# A nanobody against the NURF301-like bromodomain

The binder covers a mostly helical surface on the bromodomain of the *Caenorhabditis elegans* nucleosome-remodeling factor subunit NURF301-like, where aromatic and aliphatic side chains lie among charged ones. Nobody has measured binding here: every structure and outcome is a computed prediction.

Target: QLTRADYTHVFELLELLLEHRMSTPFRNPVDLNEFPDYEKFIKKPMDLSTITKKVERTEYLYLSQFVNDVNQMFENAKTYNPKGNAVFKCAETMQEVFDKKLIDV

Starting nanobody: DVQLVESGGGLVQPGGSLRLSCAASESTFSDYLMAWYRQGPGEQRELVAVILTDGSTAYADSVKGRFTISRDNAKNMVYLLMSNLRPEDTAVYYCNRTAGGPWGQGTQVTVSS

Backbone model:
């Protein structure tokens, strides 16, 4: 059942992600000049700057749309990077923190 | 790119009212939500209220029923009407679009007898 987004909760979740010390790999879109094979593996790039712009423009009608973009961002990192890589580990940790906070909203 | 200037703060007695203003410099103001935050002494900054592009609003539990956010897209202004003020509302108040900053100087509200 779809729940219309409460933007106080969207902001709480977004601030958690933006302020986390492990957020650095996710702050901006992956640079395709630096990683030219990225688009072969990742079909829906997602990052915190893109999510922030979508929040600012009120593009998320439902919380699940916001959550889907966050999950996509972490899944991309786990897909592109080998298990044990620093970015993979950041995605694992931040996904856990996000999931725990999401229960409380 | 956008400049946001907060004003309207001051010293007020408990139970009093203030209206804060936030002036935006950008012509695309109506395309974006706006929010008020506050930061009390020694505390983390917290969201107070948000107003979406369609005019719908949401409030932190601590201010529901006492604070009202509104916007005037023609003037690129957002407002926070604060009523029945309490000492715990003492803070620097900031307006912003995003949760992550950047932050202006804010406007100080002090609720004290």
């Amino acid at each position: 059942q779809l729940t219309r987004a409460d933007y106080t909760h969207v902001f709480e979740l977004l601030e958690l992600l933006l302020e986390h010390r492990m957020s650095t790999p996710f702050r901006n879109p992956v640079d395709l000049n630096e990683f030219p094979d990225y688009e072969k593996f990742i079909k829906k790039p997602m990052d915190l700057s893109t999510i922030t712009k979508k929040v600012e423009r009120t593009e998320y009608l439902y919380l699940s749309q916001f959550v889907n973009d966050v999950n996509q961002m972490f899944e991309n990192a786990k897909t592109y990077n080998p298990k044990g890589n620093a970015v993979f580990k950041c995605a694992e940790t931040m996904q856990e923190v996000f999931d725990k906070k999401l229960i409380d909203v | 790119d956008v400049q946001l200037v907060e004003s309207g703060g001051g010293l007020v007695q408990p139970g009093g009212s203030l209206r804060l203003s936030c002036a935006a410099s950008e012509s695309t103001f109506s395309d974006y939500l706006m929010a008020w935050y506050r930061q009390g002494p020694g505390e983390q900054r917290e969201l107070v209220a948000v107003i979406l592009t369609d005019g719908s609003t949401a409030y932190a539990d601590s201010v529901k029923g006492r604070f009202t956010i509104s916007r005037d897209n023609a003037k690129n202004m957002v407002y926070l009407l604060m009523s029945n003020l309490r000492p715990e509302d003492t803070a620097v108040y900031y307006c912003n679009r995003t949760a992550g900053g950047p932050w202006g100087q804010g406007t100080q509200v002090t609720v004290s007898s």

Numbering runs sequentially along each chain rather than following an antibody scheme. Each design is built on, and compared with, the best so far, called the incumbent. Replacements are always in the binder.

## CDR1 and its neighbours

It would seem that leucine 33 to valine with tyrosine 59 to histidine leaves predicted affinity far lower. Leu33 in CDR1 rests against target Tyr7, Phe11, Val55 and Glu56, with a backbone hydrogen bond to the last, while Tyr59 in CDR2 only grazes target Thr8. The variant has no reliable pose. Shortening the well-connected leucine is the likelier cause, though it isn't tested alone.

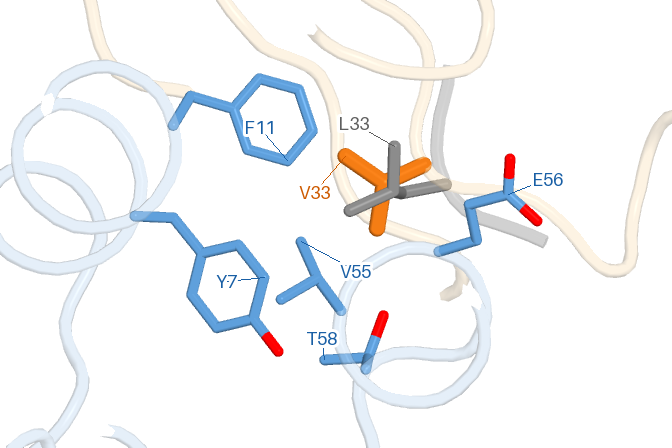
Leucine 33 to valine beside target Tyr7, Phe11, Val55 and Glu56, with the old side chain gray, the new one orange and target residues blue. These views use one predicted model apiece and draw its polar contacts as dashes; the text counts only contacts that most of the models share.

Tyrosine 32 to phenylalanine yields a binder predicted to grip about as firmly as the incumbent. Either ring lies against target Glu56 and Arg57, so the hydroxyl appears dispensable.

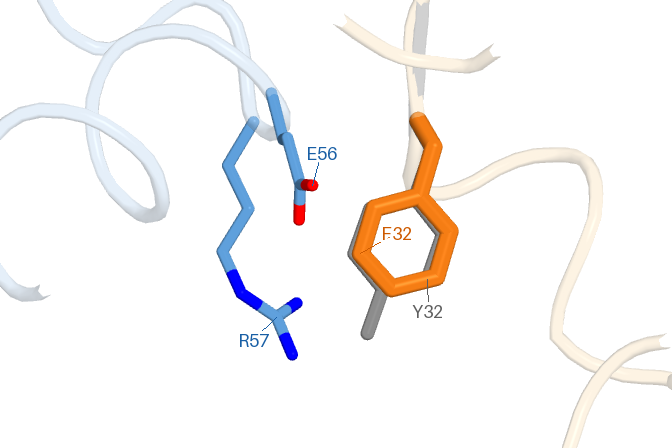
Tyrosine 32 to phenylalanine beside target Glu56 and Arg57.

Following leucine 33 to serine, the complex shows severely impaired binding in the model. No convincing pose emerges, probably because a small polar side chain cannot cover target Tyr7, Phe11 and Val55 as leucine does.

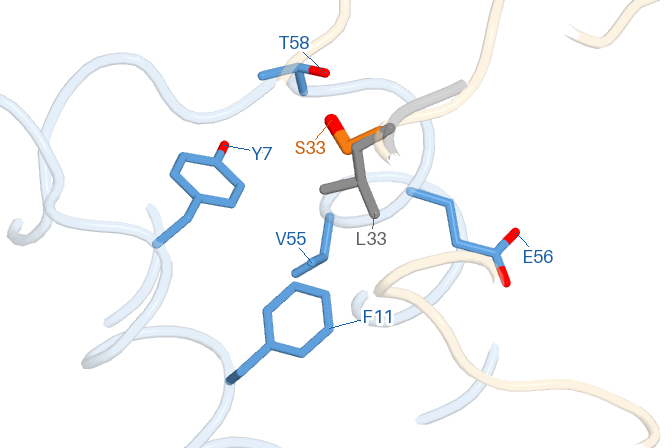
Leucine 33 to serine, overlaid on the earlier pose, near target Tyr7, Phe11 and Val55.

With aspartate 31 to glutamate and tyrosine 32 to leucine, the binder is predicted to perform like the incumbent. Either acid at 31 merely brushes target Glu56 and Arg57. Leu32 keeps Glu56 but lets go of Arg57, and binder Asp54 gains a salt bridge to target Arg4. A ring at 32 seems optional.

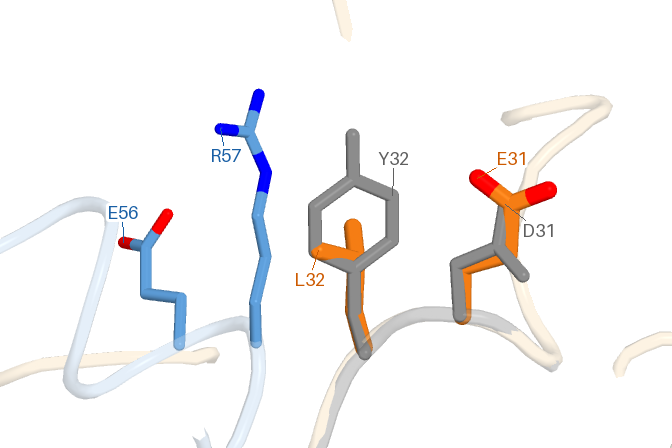
Aspartate 31 to glutamate and tyrosine 32 to leucine near target Glu56 and Arg57.

## The CDR2 face

Tyrosine 32 to threonine with leucine 52 to tyrosine ranks far below the incumbent. Leu52 in CDR2 normally sits against target Tyr7 and Thr58, but this design finds no dependable pose. Given the tolerance seen at 32, I suspect crowding by the new ring, although threonine could contribute.

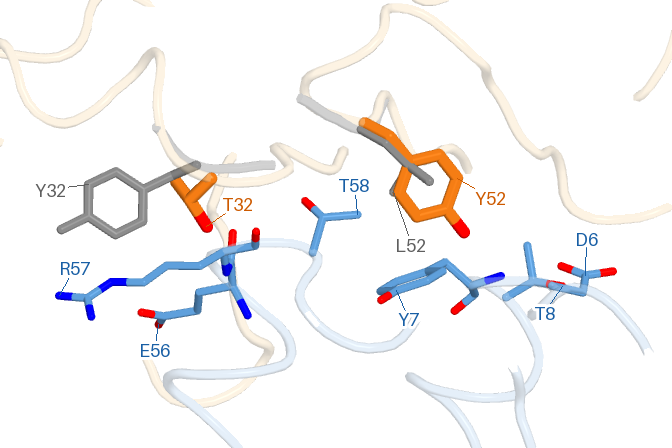
Tyrosine 32 to threonine and leucine 52 to tyrosine, overlaid on the earlier pose, near target Tyr7, Glu56, Arg57 and Thr58.

The model says alanine 58 to leucine greatly weakens the interface. Ala58 in CDR2 only skims target Asp6 and Thr8, yet with leucine the pose becomes uncertain. A light contact may mean there is room only for a small residue.

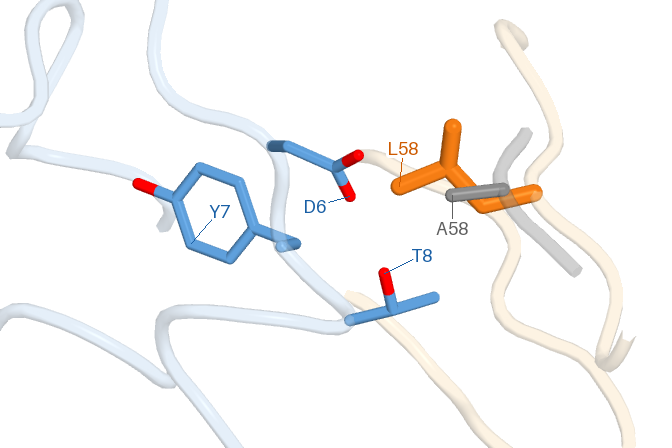
Alanine 58 to leucine beside target Asp6, Tyr7 and Thr8.

Leucine 52 to valine appears to leave predicted affinity much lower, again without a trustworthy pose. Valine is hydrophobic too, but it is shorter and branches next to the backbone, so it may not span target Tyr7 and Thr58.

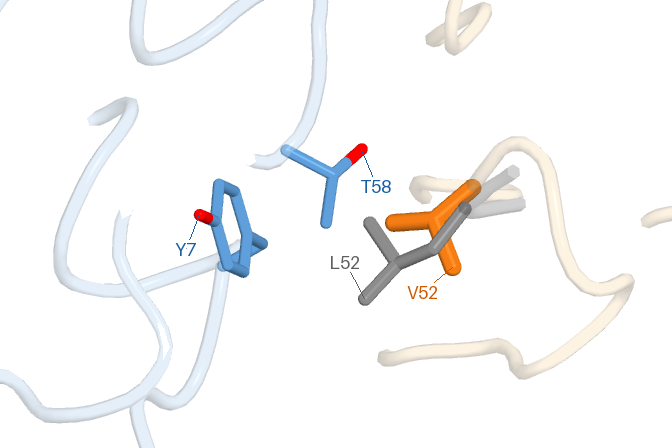
Leucine 52 to valine beside target Tyr7 and Thr58.

## CDR3 and the Arg4 edge

Alanine 99 to isoleucine yields a binder expected to grip more firmly, and it becomes the incumbent. Ala99 in CDR3 meets only target Glu15, whereas isoleucine also reaches Phe11, Leu14 and Leu18. Burying that hydrophobic surface plausibly explains the gain. Elsewhere, binder Asp54 pairs with target Arg4, and binder Arg97 leaves target Glu56.

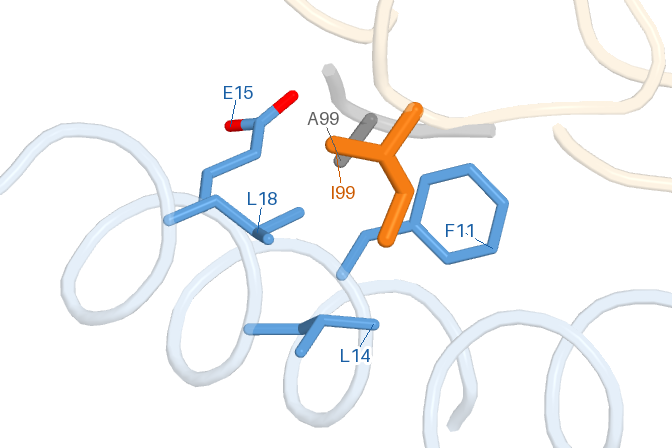
Alanine 99 to isoleucine among target Phe11, Leu14, Glu15 and Leu18.

Following methionine 34 to tyrosine and serine 56 to aspartate, modelled binding improves, and both replacements carry forward. Neither residue at 34, in CDR1, touches the target consistently. In CDR2, Ser56 only grazes target Arg4, while Asp56 forms a salt bridge with it. Binder Ile99 trades target Glu15 for Val55 and Glu56, hydrogen bonding to the latter through its backbone as binder Thr98 lets go. The charge pairing is attractive, but the credit cannot be divided.

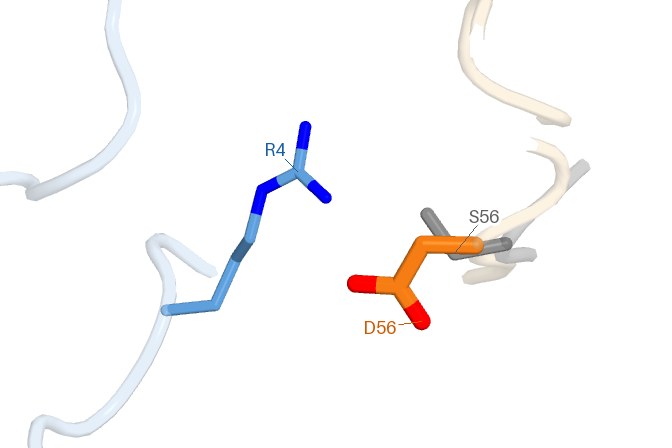
Serine 56 to aspartate beside target Arg4.

With glycine 101 to serine, predicted performance matches the incumbent's. Glycine at this CDR3 position makes no lasting contact, and serine just brushes target Glu56. Binder Ile99 loses target Phe11, Val55 and its hydrogen bond, perhaps offset by binder Thr98 reaching Phe11 and framework Tyr37 hydrogen bonding to target Glu15.

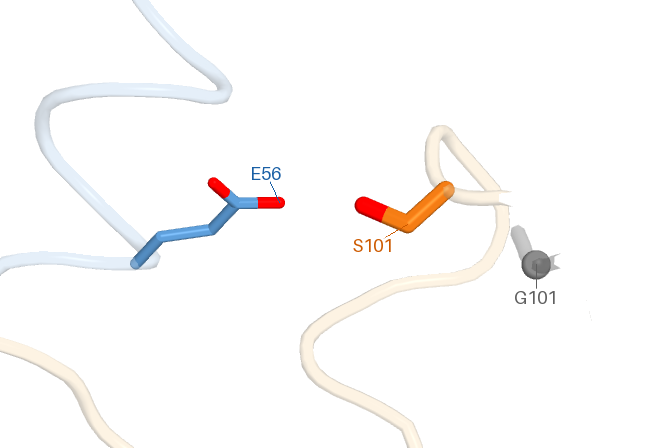
Glycine 101 to serine near target Glu56.

Aspartate 56 to leucine also ranks level with the incumbent, which keeps its aspartate. The salt bridge gives way to leucine lying against target Arg4, whose long side chain offers nonpolar surface as well as charge. That salt bridge therefore seems replaceable.

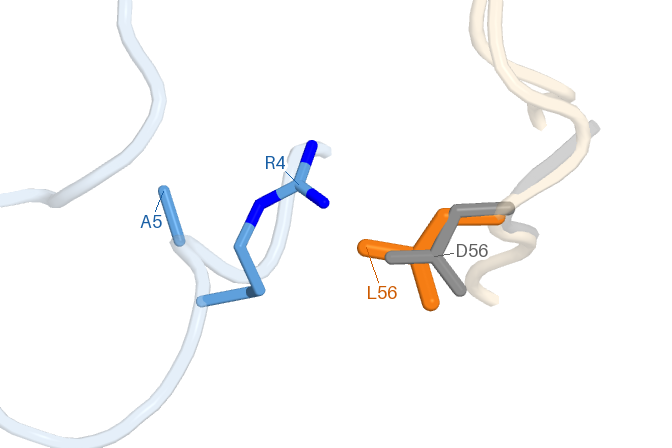
Aspartate 56 to leucine beside target Arg4 and Ala5.

## The surface around target Tyr7 and Phe11

The model has leucine 33 to isoleucine with alanine 58 to phenylalanine weakening the interface sharply. Ile33 keeps leucine's partners and backbone hydrogen bond. Phe58 presses on target Ala5, Asp6 and Tyr7, where alanine made only glancing contact, and binder Ile99 loses target Val55 and Glu56. Bulk at 58 may be shifting the binder, consistent with the leucine result there, but Ile33 isn't cleared.

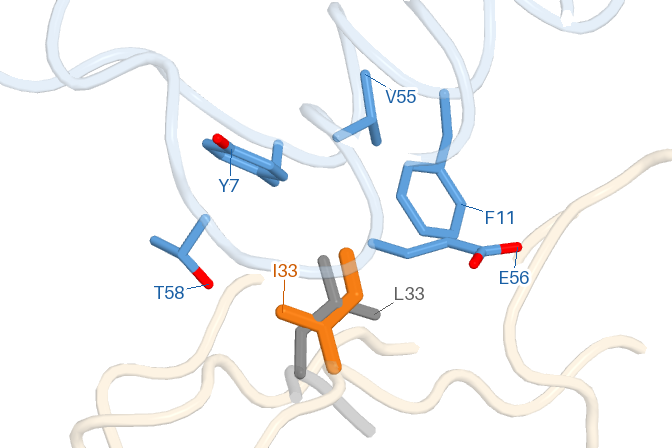
Leucine 33 to isoleucine among target Tyr7, Phe11, Val55 and Glu56.

Reverting aspartate 56 to serine and isoleucine 99 to alanine seems to leave predicted affinity lower. Ser56 loses target Arg4. Ala99 touches target Phe11, Leu14 and Glu15 but gives up Val55 and Glu56. Binder Tyr34 remains, and evidently cannot sustain the gains by itself.

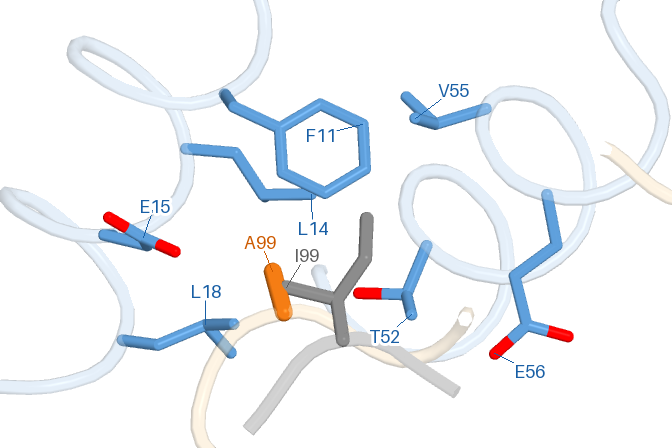
Isoleucine 99 to alanine near target Phe11, Leu14, Glu15, Val55 and Glu56.

Leucine 52 to serine yields a binder predicted to grip far less firmly. With the hydrophobic contact to target Tyr7 and Thr58 removed, no credible pose remains. Together with valine, this suggests that leucine's size and shape both matter.

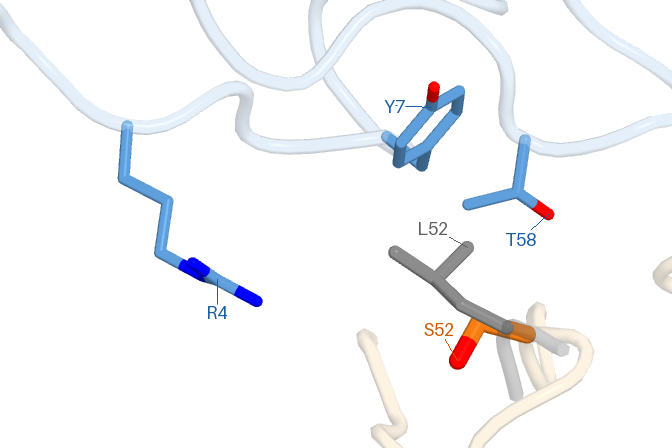
Leucine 52 to serine near target Arg4, Tyr7 and Thr58.

Following tyrosine 59 to phenylalanine and isoleucine 99 to tyrosine, computed binding is impaired. Either ring at 59 just skims target Thr8. Tyr99 abandons target Phe11, Leu14, Val55 and Glu56 for Glu15 and Glu19, hydrogen bonding to Glu19. An exposed hydrogen bond probably repays little of the lost hydrophobic burial.

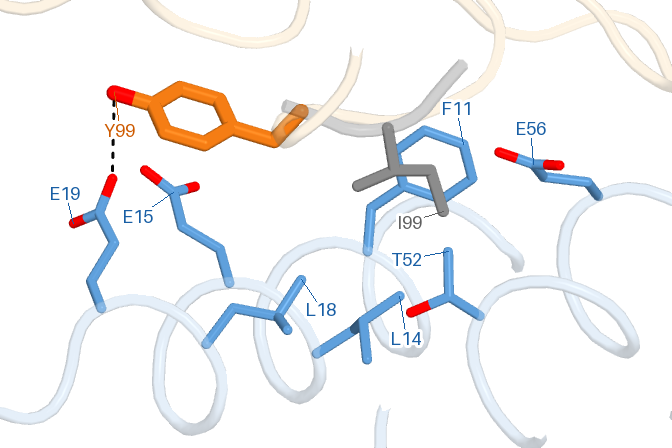
Isoleucine 99 to tyrosine near target Phe11, Leu14, Glu15 and Glu19.

## The stretch around target Glu56 and Thr58

With valine 50 to isoleucine and threonine 53 to glycine, both in CDR2, the binder underperforms the incumbent in the prediction. Ile50 adds target Thr8 to valine's Tyr7 and Phe11. Gly53 keeps the backbone hydrogen bond to target Thr58 but loses threonine's packing there, and binder Ile99 slides from target Val55 and Glu56 toward Glu15 and Leu18. Either replacement could be responsible.

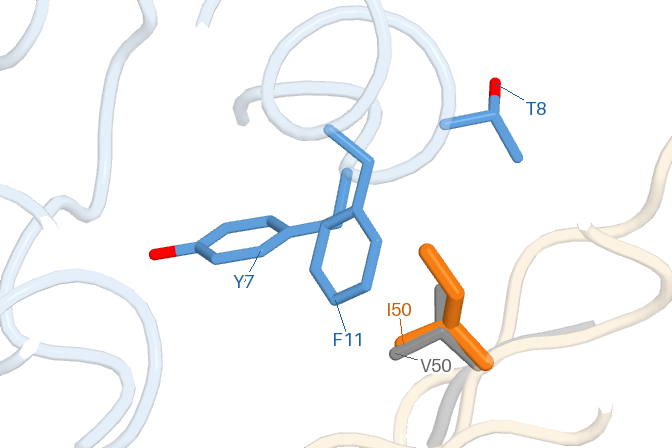
Valine 50 to isoleucine beside target Tyr7, Thr8 and Phe11.

Threonine 98 to proline ranks below the incumbent. Both residues make only slight contact with target Glu56, but neighbouring Ile99 loses its packing and backbone hydrogen bond there. Proline's rigid ring may restrict how CDR3 settles.

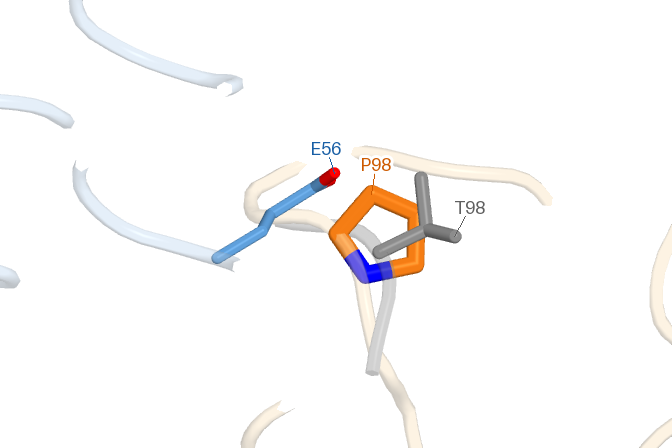
Threonine 98 to proline near target Glu56.

According to the model, leucine 33 to valine with threonine 53 to isoleucine weakens the interface greatly. Val33 keeps the backbone hydrogen bond and touches target Thr58, but no longer reaches Tyr7 or Val55. Ile53 lies against target Arg57 and Thr58 without threonine's backbone hydrogen bond, and binder Ile99 loses target Phe11 and Val55. This fits a need for leucine's reach at 33, without isolating it.

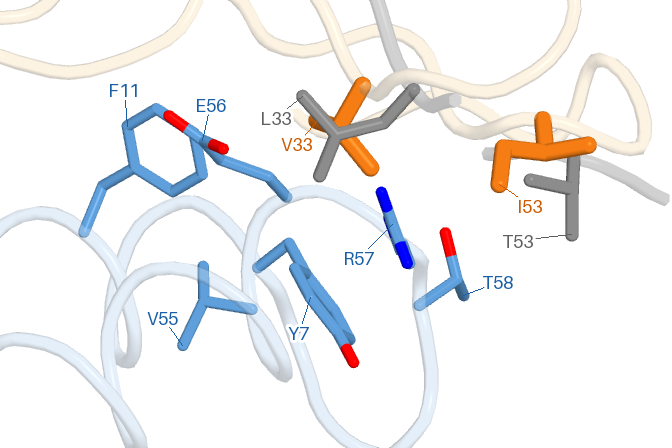
Leucine 33 to valine and threonine 53 to isoleucine near target Tyr7, Phe11, Val55, Arg57 and Thr58.

It would seem that tyrosine 32 to tryptophan leaves predicted affinity about where it was. The larger ring adds target Lys53 to Glu56 and Arg57, but covering more of this polar rim brings no clear benefit.

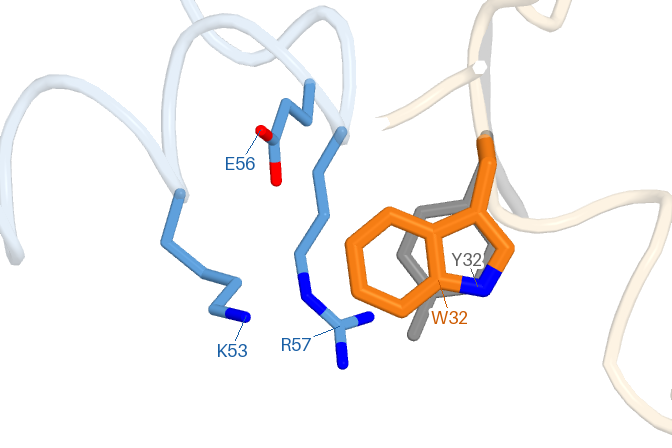
Tyrosine 32 to tryptophan beside target Lys53, Glu56 and Arg57.

## What this target wants

The best design combines methionine 34 to tyrosine, serine 56 to aspartate and alanine 99 to isoleucine. It ranks above the starting nanobody and has a confidently predicted interface.

Its sequence: DVQLVESGGGLVQPGGSLRLSCAASESTFSDYLYAWYRQGPGEQRELVAVILTDGDTAYADSVKGRFTISRDNAKNMVYLLMSNLRPEDTAVYYCNRTIGGPWGQGTQVTVSS

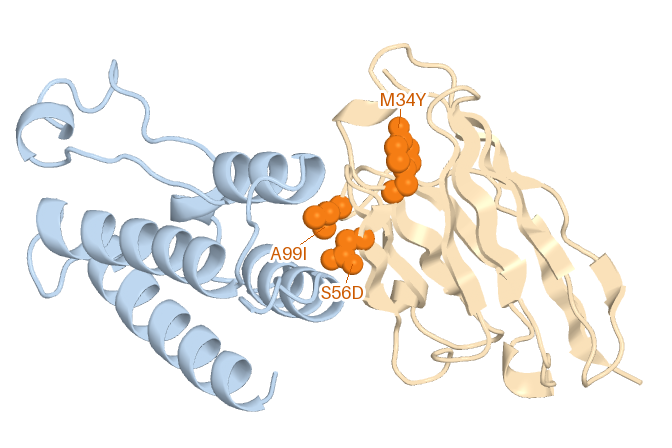
The whole final complex, with the target pale blue, the binder pale orange and side chains that differ from the start as orange spheres.

The predictions favor a closely fitted hydrophobic core over target Tyr7, Phe11 and Val55. Keep leucine at binder positions 33 and 52, since every design replacing either fares far worse. Binder Ala35, Tyr37, Leu47 and Val50 surround target Phe11, and position 99 does best with isoleucine, which reaches Phe11, Leu14 and Val55. Backbone hydrogen bonds run from binder Leu33 and Ile99 to target Glu56, and from binder Thr53 to target Thr58.

The rim is more forgiving. Binder Asp54 and Asp56 pair with target Arg4, though leucine serves equally at 56, and position 32 accepts other aromatics or leucine. The predictions argue against bulk at binder position 58, proline at 98, and small or polar residues in place of the core leucines.